Target, the transcriptional regulator MntR from Parachlamydiales: MKKKIHRAVPFIATRNHHLLEVAEDYVEIVQDLITAKGEARVCDIAEYLGVSHVTVIRAVERLKKKGYLTSQQHQPVTLTAEGEKLAAFCKKRHKFLLVYLMALGVPEDIAAIDVEGMEHHISQVTMEAFQKHLEFLQK

Starting nanobody, numbered sequentially along the chain: QLQLVESGGGLVQAGGSMRLSCAASGTSDFLTMGWHRQAPGKQRELVAKIIGTLTFYDDSVKGRFTISRDNTKNTVYLQMNSLKVEDTAVYYCAAKLSIRLPPLYWGQGTQVTVSS

Co-folded model of the target and the binder:
Amino acid sequence: MKKKIHRAVPFIATRNHHLLEVAEDYVEIVQDLITAKGEARVCDIAEYLGVSHVTVIRAVERLKKKGYLTSQQHQPVTLTAEGEKLAAFCKKRHKFLLVYLMALGVPEDIAAIDVEGMEHHISQVTMEAFQKHLEFLQK
Amino acid sequence: QLQLVESGGGLVQAGGSMRLSCAASGTSDFLTMGWHRQAPGKQRELVAKIIGTLTFYDDSVKGRFTISRDNTKNTVYLQMNSLKVEDTAVYYCAAKLSIRLPPLYWGQGTQVTVSS
Repeated sequence: MKKKIHRAVPFIATRNHHLLEVAEDYVEIVQDLITAKGEARVCDIAEYLGVSHVTVIRAVERLKKKGYLTSQQHQPVTLTAEGEKLAAFCKKRHKFLLVYLMALGVPEDIAAIDVEGMEHHISQVTMEAFQKHLEFLQK
Repeated sequence: QLQLVESGGGLVQAGGSMRLSCAASGTSDFLTMGWHRQAPGKQRELVAKIIGTLTFYDDSVKGRFTISRDNTKNTVYLQMNSLKVEDTAVYYCAAKLSIRLPPLYWGQGTQVTVSS
């Protein structure tokens, strides 16, 4: 007997999450690079996000206009106060989701990949439900 | 910029106990912290790691070693009980900042020698 796998993907929600994904990914990597290396250069951002130098330059300019990043010509990229708030939120969410998936029995390397794919798409209500469930599992 | 400083190693008799500490400089919230060891002539191997509230141990140390973390001090500990001569090694603290960055920052290591 064949089972039919059916998946519905919300078109509009996927498009809107892509725009948010870029901002979240950039503020996170900029914060991590500042912590790890003291500065976030465009070449390092491009390397760790796996995109071209030009792609990074364009994204940084857009995120400056949105109020998340700052930079001066030929200078490293930095975070605004709003960028710092977003980066801190994303980093906590990233770590929580990794721990949660591993507590469910997902191997670390697979959990890391799956968190990258899901972290931008989870509502606050769902995150709260996950938190309660993790607390239950760790009793 | 990131520095890891180990302490607590030394000489101990088999069956004894020892506690290692590793302090990380700065205010970073590391994704992972842990301990590796390298015995003479052997490859460096994972001993224990902590990710959030989850702990992981090499089978050779399960039940004898306990890893813990003090997030307020950005410090990780390894309590080593029932030590064996086979536990003799240089012990290295290691930390990972995030999934995307290169894997590990290393301390300089601390010698643990277990005598029979």

All structures and changes in binding described here are predictions, not measurements.

## Mutant 1: S28N and L97Q

With S28N in CDR1 and L97Q in CDR3, the nanobody ranks far lower than the starting design, which remains the reference. Binder Ser28 only grazes target Thr35, whereas Leu97 rests against target Asp32, Thr35 and Ala36 and hydrogen-bonds to Lys91 through its backbone. Losing the leucine is the likelier cause, but the mutant cannot be placed reliably and neither substitution is isolated.

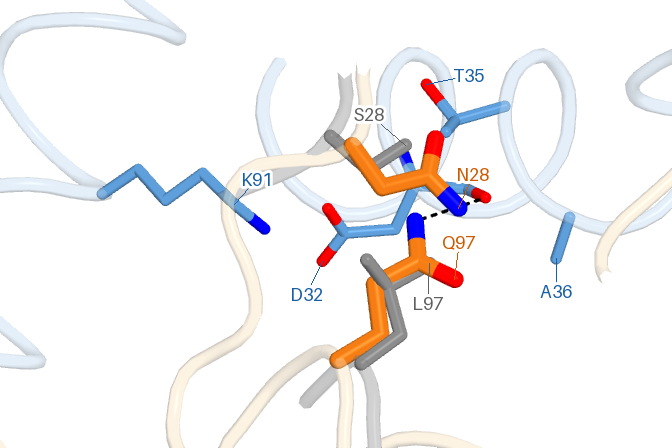
L97Q and S28N near target Asp32, Thr35, Ala36 and Lys91, with old side chains gray, new ones orange and target residues blue. Throughout, dashed lines are the polar contacts of just the one model drawn; the discussion ignores those that don't recur across predictions.

## Mutant 2: I99S

The CDR3 substitution I99S improves the modelled interface and joins the reference. Isoleucine lies against target His94 and Ala112, while serine hydrogen-bonds to His94. A small polar group appears to suit this spot better than a branched hydrocarbon.

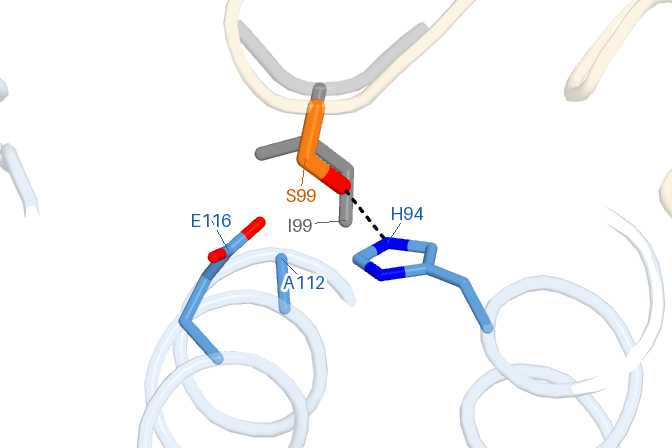
I99S beside target His94, Ala112 and Glu116.

## Mutant 3: D29G and T53V

Combining D29G in CDR1 with T53V in CDR2 outperforms the reference in silico, and both are carried forward. Glycine gives up a salt bridge to target Lys95, and valine replaces a hydrogen bond to target Gln138 with packing.

Binder Phe30 also loses its backbone hydrogen bond to Lys95, but binder Thr27 reaches target Thr35, and binder Ile51 trades Glu108 for Leu98 and Val99. The added nonpolar contact may outweigh the lost polar bonds, though the credit belongs to the pair.

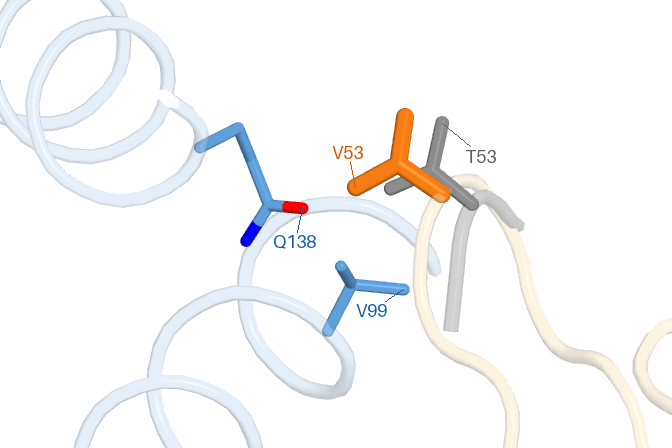
T53V with target Val99 and Gln138.

## Mutant 4: S98Y and R100H

Together, S98Y and R100H in CDR3 are predicted to make binding much weaker. In the reference, Ser98 hydrogen-bonds to target Asp32, and Arg100 forms salt bridges with an acidic cluster on the target: Asp25, Glu28, Glu116 and Glu119. Histidine is shorter and mostly neutral, and tyrosine may crowd the serine's site, but there is no dependable model of the mutant complex to check either idea.

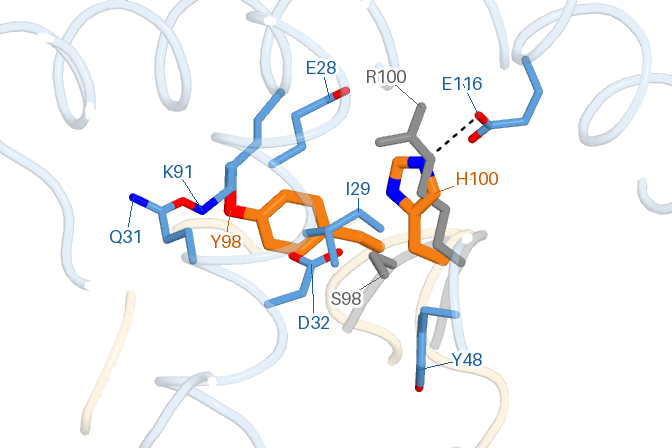
S98Y and R100H among target Glu28, Ile29, Asp32 and Glu116.

## Mutant 5: I51V and S99K

The mutant carrying I51V in CDR2 and S99K in CDR3 ranks lower. The shorter Val51 keeps target Met102 but loses Leu98 and Val99. Binder Lys99 gives up the hydrogen bond to His94 and forms salt bridges with target Glu28, Glu116 and Glu119, while binder Arg100 stops packing against Glu116. New salt bridges are not enough here, perhaps because the two positive side chains compete for the same partners.

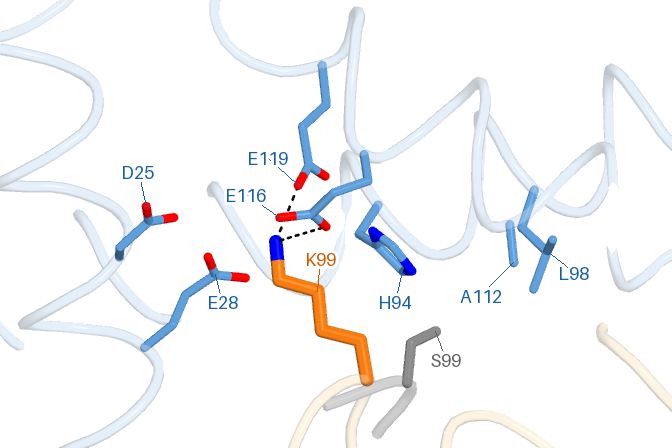
S99K with target Glu28, His94, Glu116 and Glu119.

## Mutant 6: L97R and R100K

Making L97R and R100K in CDR3 gives a mutant predicted to bind far worse, with no trustworthy placement on the target. Arginine puts a long, charged chain where leucine lies along a target helix. Lysine retains the charge at position 100 but lacks arginine's broad hydrogen-bonding group. Either change could be responsible.

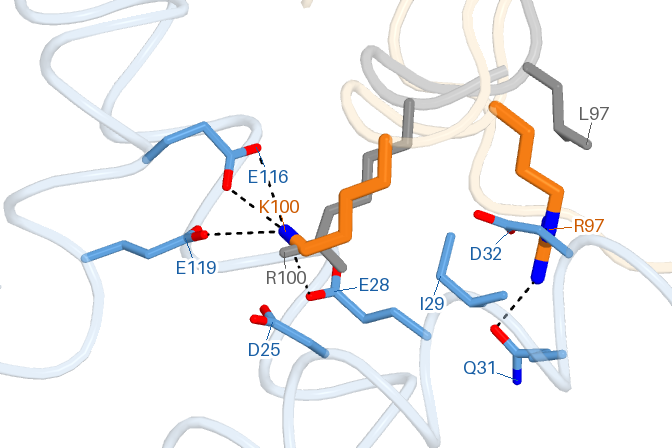
L97R and R100K near target Asp25, Glu28, Asp32 and Glu116.

## Mutant 7: G52W and R100Y

With G52W in CDR2 and R100Y in CDR3, the modelled interface deteriorates sharply. Tryptophan reaches target Phe96 and Val99 from a position that previously made little contact. Tyrosine hydrogen-bonds to target Asp25, Glu116 and Glu119 but cannot form salt bridges. The lost charge may contribute, as may strain from putting a large ring in place of glycine.

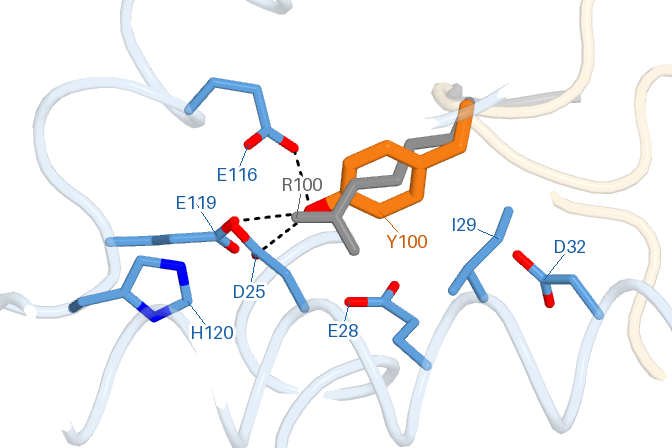
R100Y facing target Asp25, Glu28, Glu116 and Glu119.

## Mutant 8: L31M and L97K

The pairing of L31M in CDR1 and L97K in CDR3 underperforms heavily in silico and yields no reliable bound structure. In the reference, Leu31 sits against target Lys95 and Leu98. Methionine is a fairly conservative replacement, so suspicion falls more on the charge at binder position 97, although the effects cannot be separated.

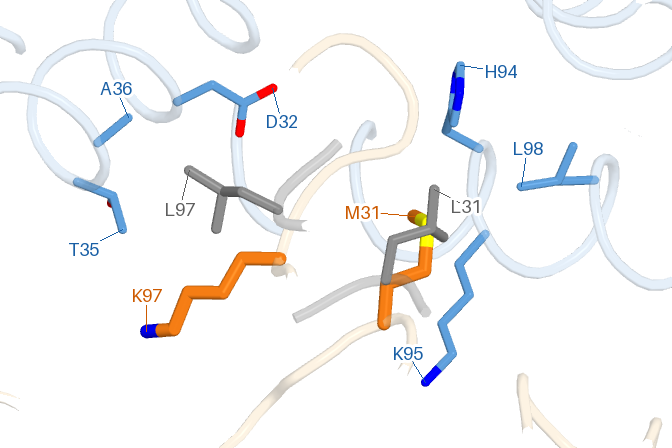
L31M and L97K with target Asp32, Thr35, Ala36, Lys95 and Leu98.

## Mutant 9: S99P

On its own, S99P in CDR3 ranks lower than the reference. Proline still touches target His94 but cannot donate a hydrogen bond, which supports a role for the serine hydroxyl. It may also reshape the loop: binder Lys96 loses a salt bridge to target Glu108, and binder Ile51 leaves target Leu98 and Val99.

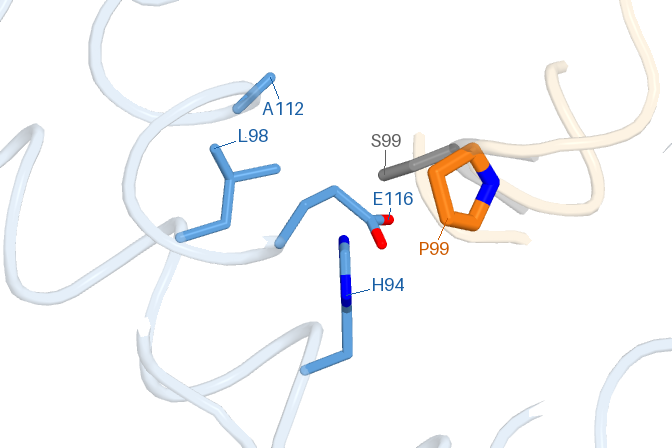
S99P beside target His94, Leu98 and Ala112.

## Mutant 10: T32Y and S99W

A nanobody with T32Y in CDR1 and S99W in CDR3 is predicted to bind more weakly. Binder position 32 only brushes target Glu108 with either side chain. Tryptophan, like proline, exchanges the hydrogen bond to target His94 for packing, and the same Ile51 and Lys96 contacts disappear. The resemblance suggests that losing Ser99 matters, without excluding T32Y.

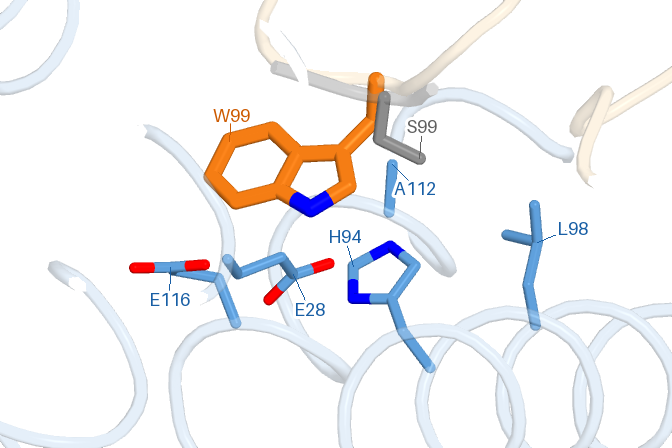
S99W near target His94, Leu98 and Glu116.

## Mutant 11: L31Y and R100H

Joining L31Y in CDR1 to R100H in CDR3 produces a mutant that ranks much lower. Tyr31 keeps target Leu98 and gains a hydrogen bond to His94, but His100 merely lies against target Glu28 and Ile29, without salt bridges. Binder Thr27 and Ile51 lose packing too. These losses plausibly outweigh the hydrogen bonds gained.

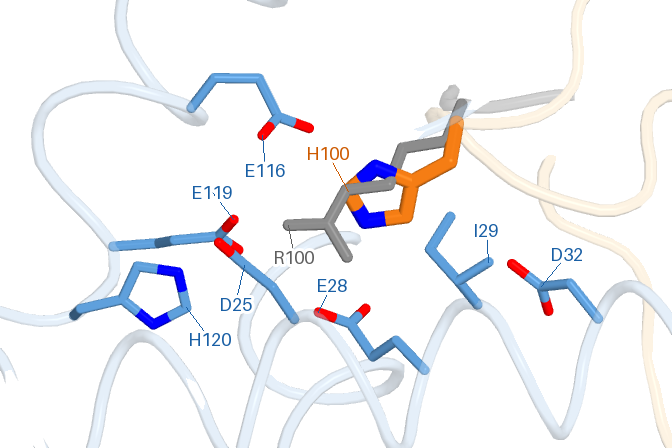
R100H among target Asp25, Glu28, Ile29 and Glu116.

## Mutant 12: L31M and R100L

When L31M in CDR1 accompanies R100L in CDR3, the modelled interface deteriorates. Methionine holds target Leu98 but loses Lys95, and leucine contacts target Glu28 and Ile29 without pairing with the acidic cluster. The setback is smaller than in the histidine mutants, possibly because binder Leu100 and Leu101 both meet the nonpolar Ile29, although the accompanying substitutions differ.

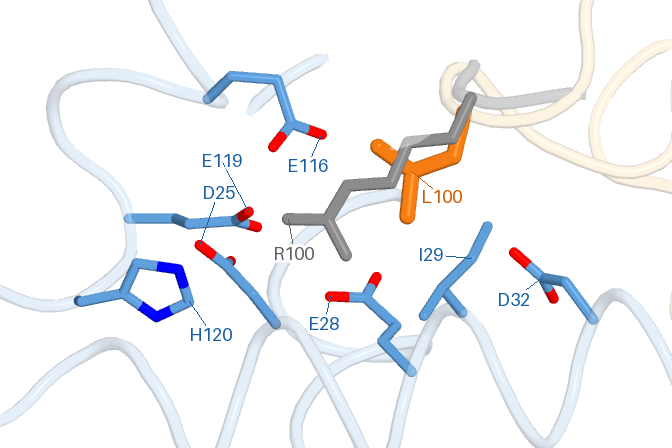
R100L with target Asp25, Glu28, Ile29 and Glu116.

## Mutant 13: S98R and L101E

The CDR3 double mutant S98R and L101E is predicted to bind much more weakly, and its position on the target is uncertain. In the reference, Leu101 nestles against target Asp32, Leu33 and Tyr48. Glutamate would remove that hydrophobic contact and bring a negative charge near Asp32, while arginine may be too large for position 98.

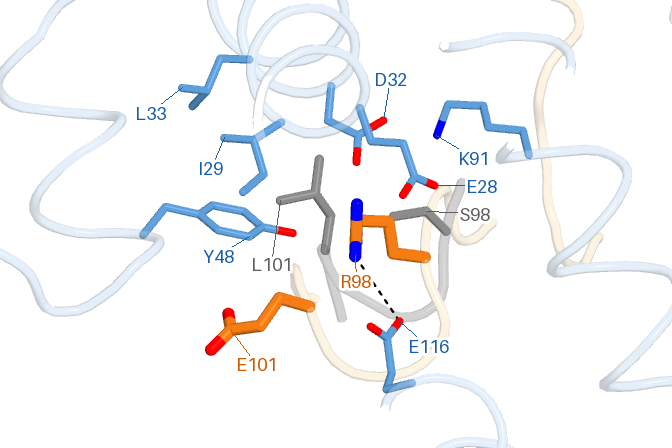
S98R and L101E near target Asp32, Leu33 and Tyr48.

## Mutant 14: T32W and F56I

With T32W in CDR1 and F56I in CDR2, the mutant ranks higher and becomes the reference. The contacts do not readily explain why. Trp32, like threonine, scarcely reaches target Glu108, and Ile56 makes less contact with target Met102 than phenylalanine does. Binder Phe30 regains its backbone hydrogen bond to Lys95, but Ile51, Lys96 and Arg100 lose target Leu98, Glu108 and Glu119, respectively.

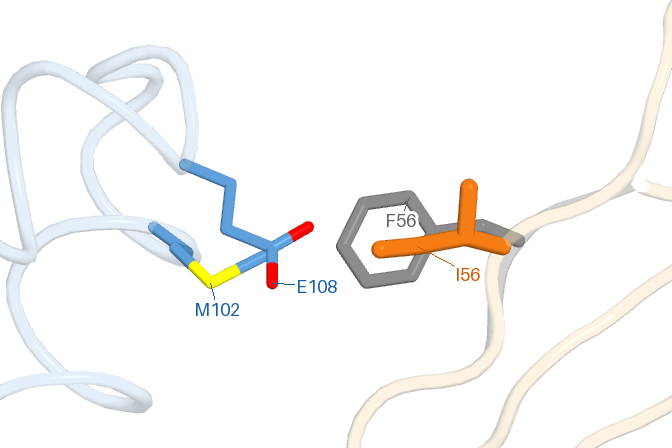
F56I beside target Met102 and Glu108.

## Mutant 15: G29D

Restoring the CDR1 aspartate with G29D leaves predicted binding about the same, so the reference keeps glycine. Asp29 now leans on target Lys91 instead of pairing with Lys95, and binder Leu97 recovers its backbone hydrogen bond to Lys91. Either residue seems acceptable in this setting.

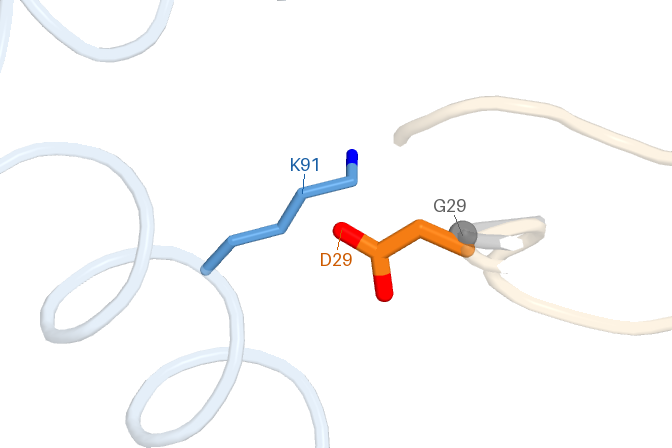
G29D next to target Lys91.

## Mutant 16: R100Y

As a single substitution in CDR3, R100Y underperforms in silico. Tyrosine hydrogen-bonds to target Asp25 and contacts Glu28, Ile29 and Leu49, but the salt bridges to Asp25 and Glu116 are gone. This isolates a preference for arginine over tyrosine, probably because its charge complements the site.

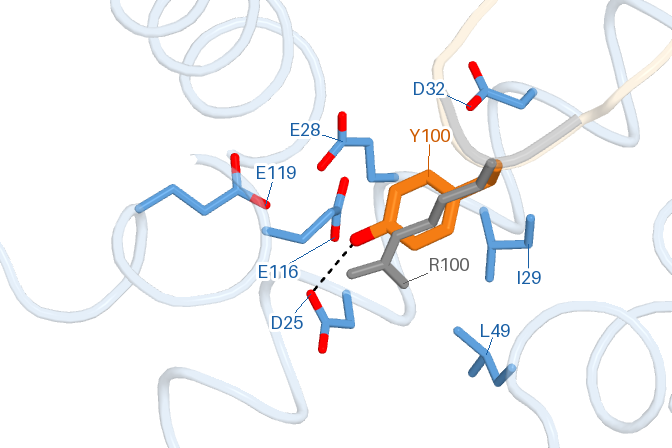
R100Y with target Asp25, Glu28, Ile29 and Leu49.

## Mutant 17: R100Q and Y105W

The CDR3 pair R100Q and Y105W ranks about level with the reference and is not carried forward. Glutamine only skims the acidic cluster, while Trp105 settles against target Ala36, which tyrosine hardly reaches. That packing may offset the lost salt bridges, or glutamine may simply be tolerated. A positive charge at position 100 is therefore not indispensable in every setting.

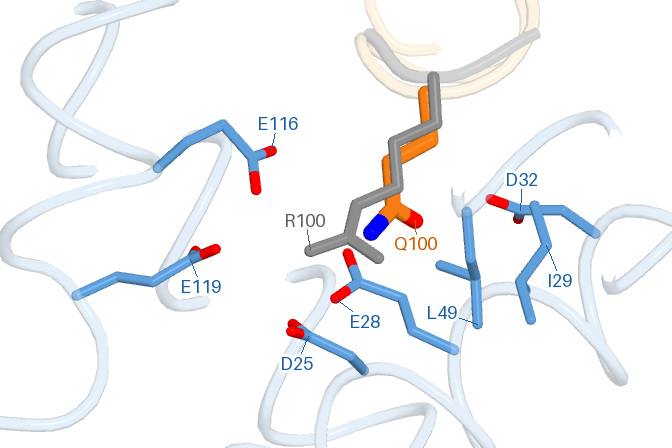
R100Q among target Asp25, Glu28, Ile29 and Glu116.

## The resulting design and the target's preferences

The best design overall carries D29G, T32W, T53V, F56I and I99S. It ranks far higher than the starting nanobody, and its interface is predicted with confidence.

Its sequence: QLQLVESGGGLVQAGGSMRLSCAASGTSGFLWMGWHRQAPGKQRELVAKIIGVLTIYDDSVKGRFTISRDNTKNTVYLQMNSLKVEDTAVYYCAAKLSSRLPPLYWGQGTQVTVSS

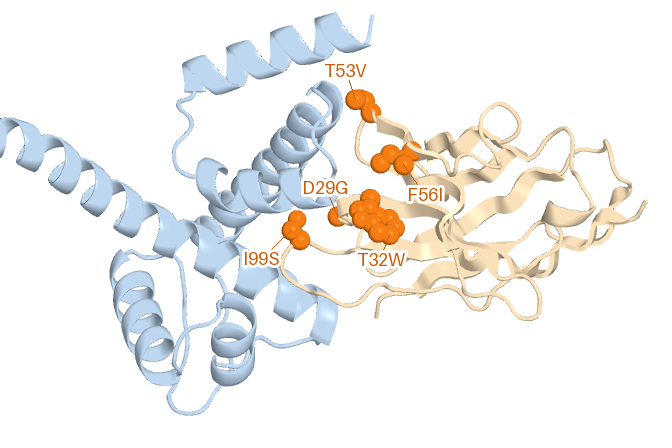
The whole complex, with MntR pale blue, the nanobody pale orange and the side chains that differ from the start as orange spheres.

The predictions favor a CDR3 that combines hydrophobic packing with well-placed polar groups. Binder Leu97 and Leu101 cover the target surface around Asp32, Thr35, Ala36 and Tyr48. Small hydroxyl side chains at positions 98 and 99 hydrogen-bond to target Asp32 and His94, and Arg100 pairs with target Asp25 and Glu116. Single substitutions support Ser99 and Arg100, whereas the case for Leu97, Ser98 and Leu101 rests on double mutants.

In the other loops, the favored design sets aliphatic Leu31, Ile51 and Leu54 against the target helix from Lys95 to Ala103, and Val53 against Gln138. Binder Lys49 pairs with target Glu108, although neither Lys49 nor Leu54 is varied here. Position 29 accepts glycine or aspartate, and Trp32 and Ile56 are best kept together because their separate effects are unknown.

The predictions argue against polar or charged replacements for the CDR3 leucines, bulky residues at 98 or 99, proline at 99, and aromatic residues at 100. They also caution against judging a substitution by its new contacts alone, since mutants that add salt bridges or packing can still rank lower.